A proline in a loop, flanked by a glutamate and an arginine, marks the site on this DUF5071 domain-containing protein from Bacillales. The binder is a nanobody, numbered sequentially along its chain. Every structure and outcome here comes from computation, with nothing measured.

Target sequence: MDHLREYLPKDKHDFESVAVLKGLEREKITELIPNLLEWLRDMNWPIAAEIARLLLRYPEEVIPHLWMVLRSGDEIWKYWCLEYLVGELPRIHFLVFKEELERIANQPTRGEELEEVHSAARRVLEFFGTN

Starting nanobody: EVQLLESGGGLVQPGGSLRLSCAASGRTISGSSMAWFRQAPGKERELVSEITRNGSIAYADSVKGRFTISRDNSKNTLYLQMNSLKPEDTAVYYCNAARRTVGGRYEYWGQGTLVTVSS

Predicted structure:
Amino acid sequence: MDHLREYLPKDKHDFESVAVLKGLEREKITELIPNLLEWLRDMNWPIAAEIARLLLRYPEEVIPHLWMVLRSGDEIWKYWCLEYLVGELPRIHFLVFKEELERIANQPTRGEELEEVHSAARRVLEFFGTN
Amino acid sequence: EVQLLESGGGLVQPGGSLRLSCAASGRTISGSSMAWFRQAPGKERELVSEITRNGSIAYADSVKGRFTISRDNSKNTLYLQMNSLKPEDTAVYYCNAARRTVGGRYEYWGQGTLVTVSS
């Protein structure tokens, strides 16, 4: 892990590091997934969308880390990860999240309601045709 | 309207290979999630493989390492390369396209192509 941190973006404008990440071996990039997910805390950051697309190359490997986000106290981070990652997963992997998305859509916590995480969950459920 | 036409099915011996094609017309497939499903006699239709509009790929556990999904957006065609075929792969294979719309999605199915794996 420590040897791989040199590949992480230095700041929100570091597209060169993102380009290097796109060429990394699977084993190296999958160890970096938790760190890369940090860039989805604010999708207004210039590199965030490119990192989301990179993470979608590893849909199976990102699942455990998406669960860590869903269990976090950062509702904005949940919102963006639902919109840019969970909603773009293959159907097999989306199904892993279905029950939690239904909970968020129908019984959101106060924080989830305030940050509109329930609205994002409903949109993802509708897009996969699981209503 | 999207129309999906599968081809490439047939009879093959165990260990053999087939390549399925799904030609789409009416709309481009680049904005859709494309998938192969299969249905064996007496069984429910199951998802075999999917390639999303963003290029994410997934396979059912039963076919991982043996099947490869791909698409050629310039030819508006989805492919399934099936290697190391087994008798349990015998099924009608269906092409599926799903496109997001406001308030839901449209889903389209082909008519299917039969794959029989038998000695």

The nanobody's CDR2 lies across the target's L56, E88 and P90, while CDR3 reaches the target's R91, F127 and F128. Each variant makes swaps in the template, the best binder so far, and is compared with it.

What happens with A58→W in CDR2 and T101→I in CDR3? The pair is predicted to weaken binding greatly, and the binder can no longer be placed reliably. A58 rests against the target's P90, where tryptophan may be too bulky. T101 has no stable contact, but the two effects cannot be separated.

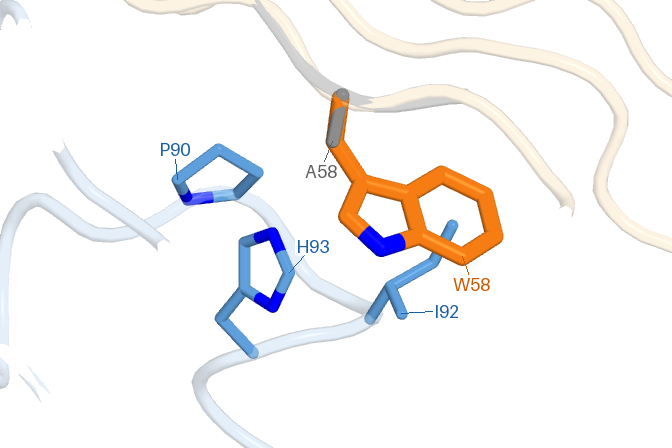
A58→W on the template's pose near target P90, I92 and H93, with the old side chain gray, the new one orange and target residues blue. The close-ups each come from a single predicted structure, whose polar contacts are dashed; a bond that most other predictions lack is treated as absent in the text.

How does the charge reversal R100→E fare in CDR3? It is a predicted loss. Arginine forms a salt bridge with the target's E88, hydrogen-bonds to the G87 backbone and leans on F127. Glutamate keeps only the F127 contact, and E88 probably repels it.

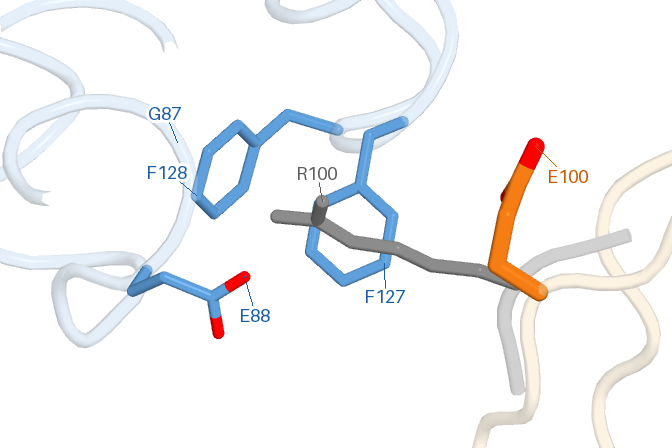
R100→E with target G87, E88, F127 and F128.

What about T52→I in CDR2? This variant comes out far behind in the prediction, with no dependable binding geometry. Threonine sits against the target's P90. Isoleucine is only modestly larger, which suggests a tight space, though the missing hydroxyl could also matter.

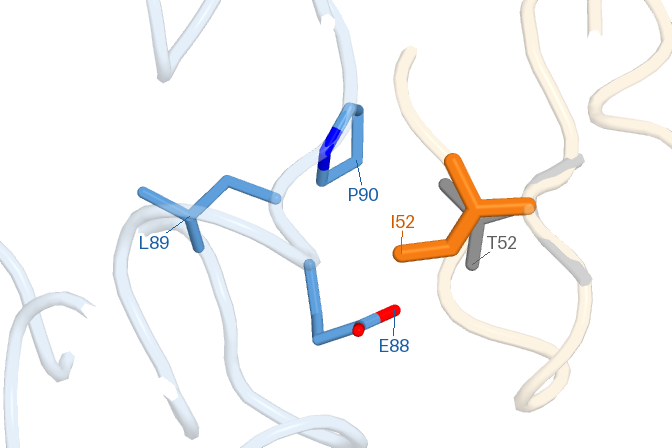
T52→I on the template's pose, near target E88, L89 and P90.

Where do S56→D and R105→V lead? They bring a large predicted loss and an uncertain placement. In CDR2, serine touches the target's P90 and hydrogen-bonds to the L56 backbone, a setting that may disfavor a charge. In CDR3, arginine contacts the target's F128 and bonds to its backbone, which valine's side chain cannot do. Either swap could be responsible.

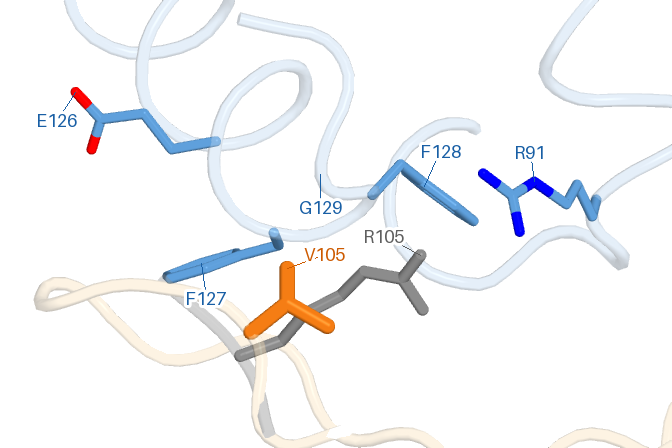
R105→V on the template's pose, near target R91 and E126 to G129.

What does R53→M do in CDR2? It is far inferior by the score, and no convincing complex emerges. Methionine offers length without charge, so it cannot reproduce arginine's salt bridge to the target's E88. That pairing probably helps anchor the loop.

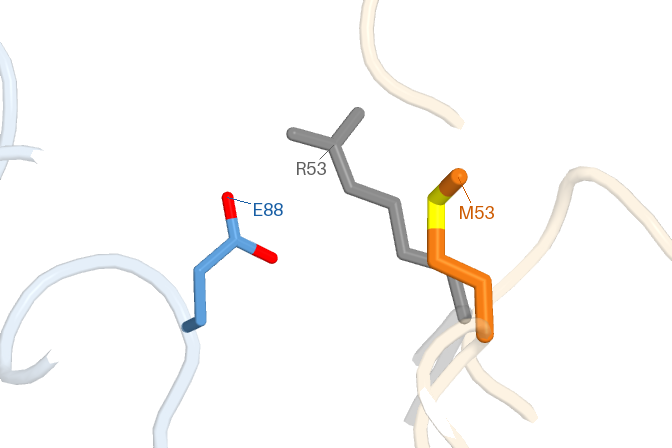
R53→M with target E88.

How do two aromatic swaps, I57→F and T101→Y, compare? Together they are predicted to weaken binding. Binder position 57 only grazes the target's P59 and P90 with either side chain, and 101 still finds no lasting partner. The contacts do not explain the loss.

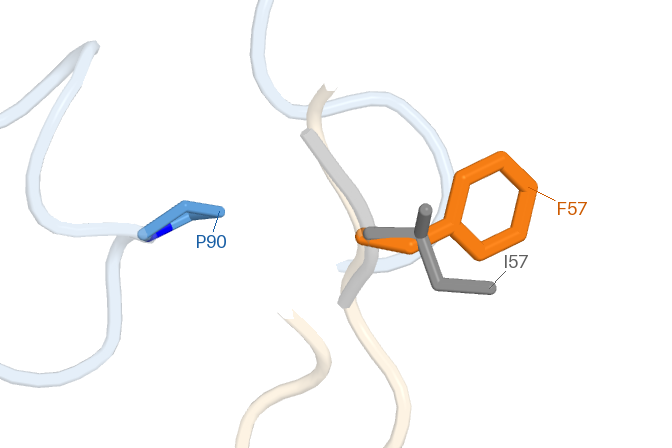
I57→F with target P90.

What follows from N54→G with R105→N? The variant falls far behind in the prediction, its placement unresolved. Glycine removes a CDR2 side chain that touches the target's L56 and hydrogen-bonds to E88, and it may loosen the loop. Asparagine shortens the residue contacting the target's F128. Their separate effects are unknown.

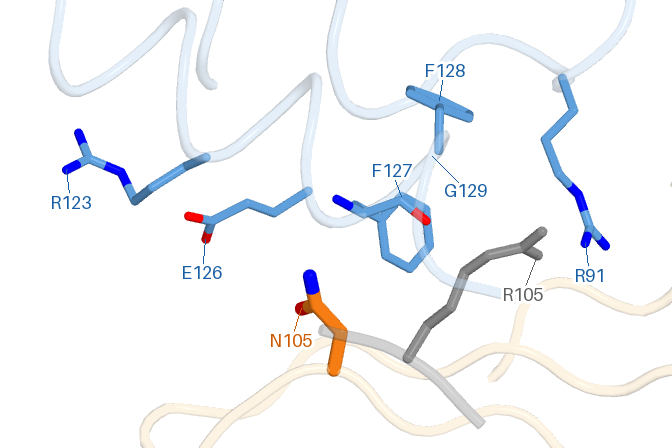
R105→N with target R91, R123 and E126 to G129.

And Y59→E together with R105→Y? The predicted loss is large, with no reliable arrangement of the complex. Y59, in CDR2, only brushes the target's I92, though its ring may support the nanobody itself. Tyrosine at 105 puts a rigid ring where flexible arginine reaches the target's F128 backbone. Neither can be singled out.

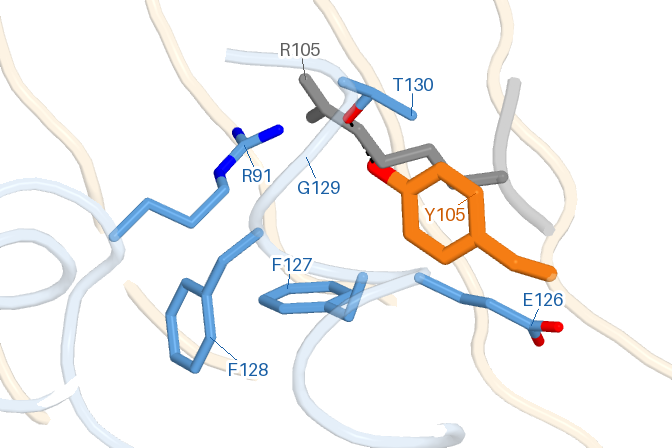
R105→Y with target R91 and E126 to T130.

What if Y59→D is paired with G104→L? This variant is much inferior by the score and cannot be positioned with confidence. Again an acid replaces the ring near the target's I92. G104 skims the target's E126 and F127, and leucine might crowd them or restrict the bend of CDR3.

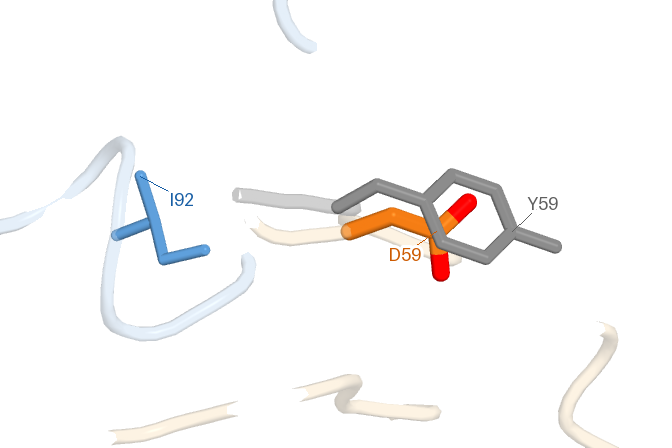
Y59→D with target I92.

How about R100→K and R105→H? They come out behind in the prediction. Lysine stays on the target's F127 but, despite its positive charge, loses the E88 bridge and G87 backbone bond. Histidine no longer sets a like charge beside the target's R91, yet trades its F128 contacts for a touch on F127. The binder's A58 newly meets the target's I92, apparently too little to compensate.

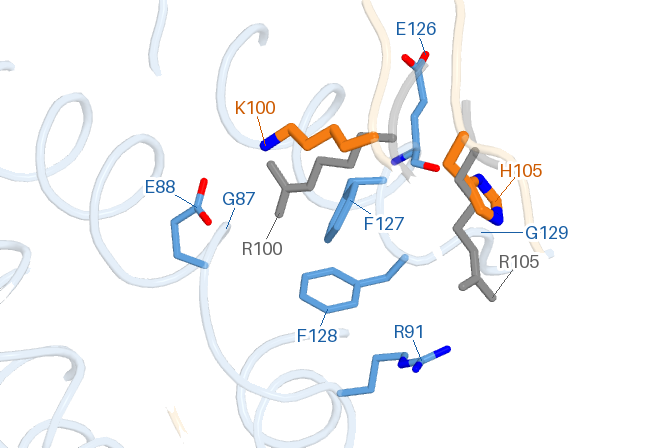
R100→K and R105→H with target G87, E88, R91 and E126 to G129.

What does A98→R bring to CDR3? It is predicted to strengthen binding, and this variant becomes the template. Alanine has no regular partner, whereas arginine lies against the target's R91 and F127 and hydrogen-bonds to the F127 backbone. That added reach seems to outweigh the like charge of R91. The binder's R105 also shifts away from the target's R91 and F128 to bond with the E126 backbone.

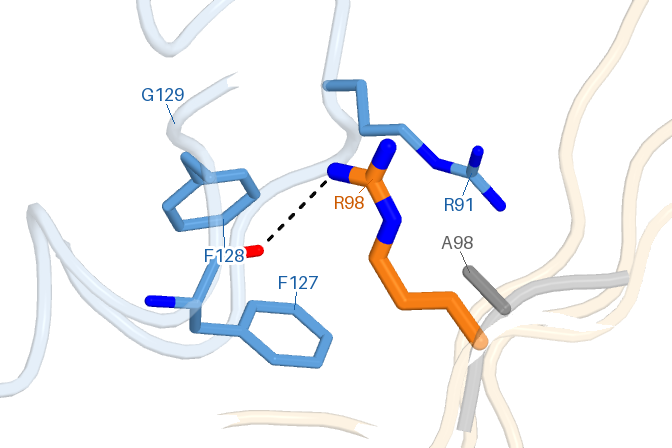
A98→R with target R91, F127, F128 and G129.

What comes of N54→L with Y106→A? The result is a predicted gain, and both swaps are carried forward. Leucine gives up asparagine's hydrogen bond to the target's E88 but nestles against both L56 and E88, so nonpolar contact may serve well here. Position 106 in CDR3 has no consistent contact either way, though it could contribute indirectly.

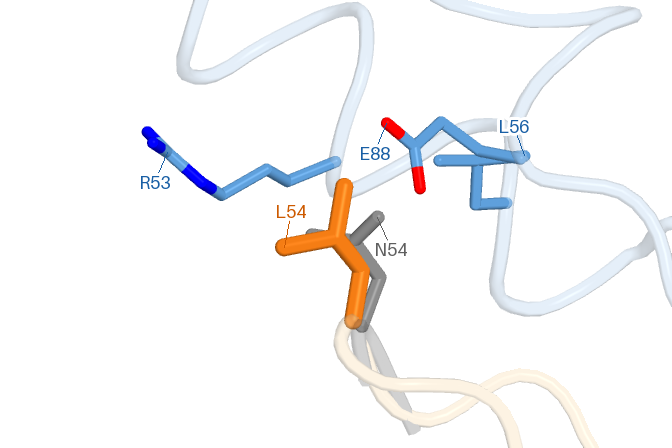
N54→L with target R53, L56 and E88.

How do E50→I and R98→N play out? They are far inferior by the score, and the binder settles in a different position. In CDR2, E50 touches the target's P90 and holds R91 through a salt bridge and a backbone hydrogen bond. Isoleucine can form neither and ends up on the target's R123 and F127. Asparagine leaves the target's R91 and F127 for R123 and a hydrogen bond to E83. Losing the hold on R91 plausibly permits the move.

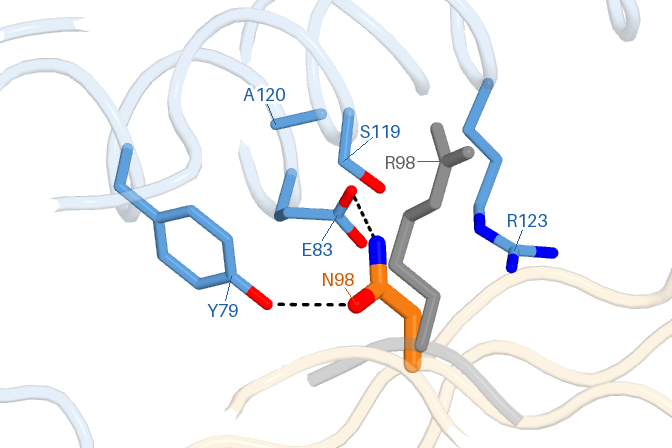
R98→N with the template laid onto the variant's pose, near target Y79, E83 and R123.

What about G55→E with R105→N? This variant is superior by the score and takes over as the template. Position 55 in CDR2 has no stable contact before or after. R105, by now bonded to the target's F127 and F128 backbone, gives way to an asparagine that bonds to the backbone at E126, F127 and G129 and still touches F127. A compact amide may suit this helix end. The binder's R98 also gains a bond to the target's G129 backbone, and its S56 sits more snugly on the target's L56. Neither swap is isolated, but R105→N appeared earlier in a loss, so context evidently matters.

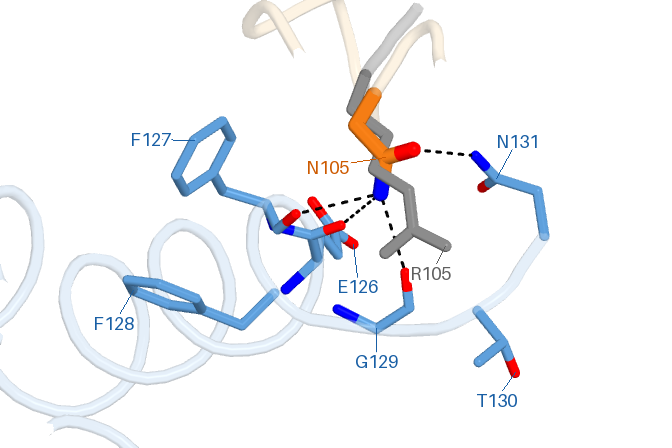
R105→N with target E126 to N131.

What does T52→F do? It is predicted to weaken binding sharply, leaving the complex poorly defined. A ring replaces the small threonine against the target's P90. As with isoleucine, crowding or loss of the hydroxyl could explain it.

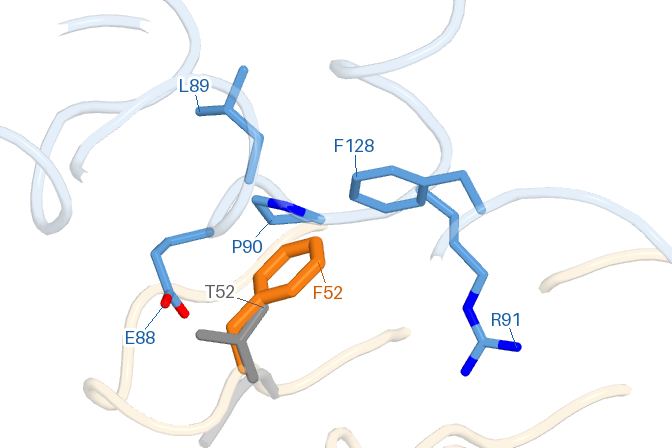
T52→F on the template's pose, near target E88 to R91 and F128.

And R98→M? The prediction is essentially unchanged, so the template keeps arginine. Methionine loses the backbone bonds to the target's F127, F128 and G129, and the binder's N105 loses its bond to the target's E126. In exchange, methionine lies against the target's R91, F127 and F128 without charge repulsion, which apparently balances the losses.

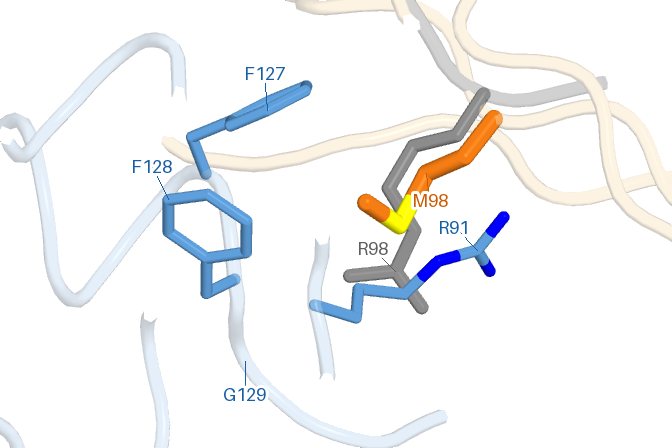
R98→M with target R91, F127, F128 and G129.

The best design carries N54→L, G55→E, A98→R, R105→N and Y106→A. It comes out far ahead of the start in the prediction, with a confidently modelled interface.

Its sequence: EVQLLESGGGLVQPGGSLRLSCAASGRTISGSSMAWFRQAPGKERELVSEITRLESIAYADSVKGRFTISRDNSKNTLYLQMNSLKPEDTAVYYCNARRRTVGGNAEYWGQGTLVTVSS

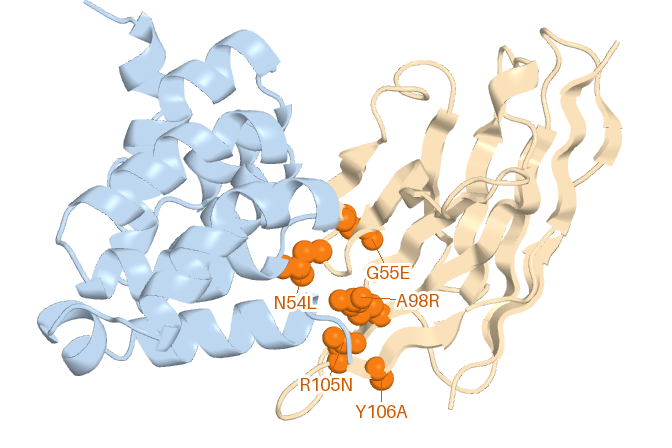
The whole final complex, with the target pale blue, the binder pale orange and the changed side chains as orange spheres.

The predictions favor a close fit around the target's P90, supplied by the binder's small T52, S56 and A58, with leucine at 54 against the target's L56. They favor opposite charges too: binder R53 for target E88, and binder E50 and E107 for target R91. The framework contacts, K64 with the target's E60 and L47 with its I92, persist but are untested.

Around the target's F127, the predictions favor a long side chain at binder position 98, either arginine or methionine, and in this setting asparagine at 105 to bond with the backbone. Arginine remains the best-supported choice at 100, although it ends up bonded to the target's R123 backbone instead of E88. They argue against larger hydrophobic residues at binder position 52, removing the charge at 53 and placing an acid at 100. Bulk at 58 or 104, acids at 56 or 59 and a nonpolar residue at 50 are also suspect, though each appears only alongside another swap.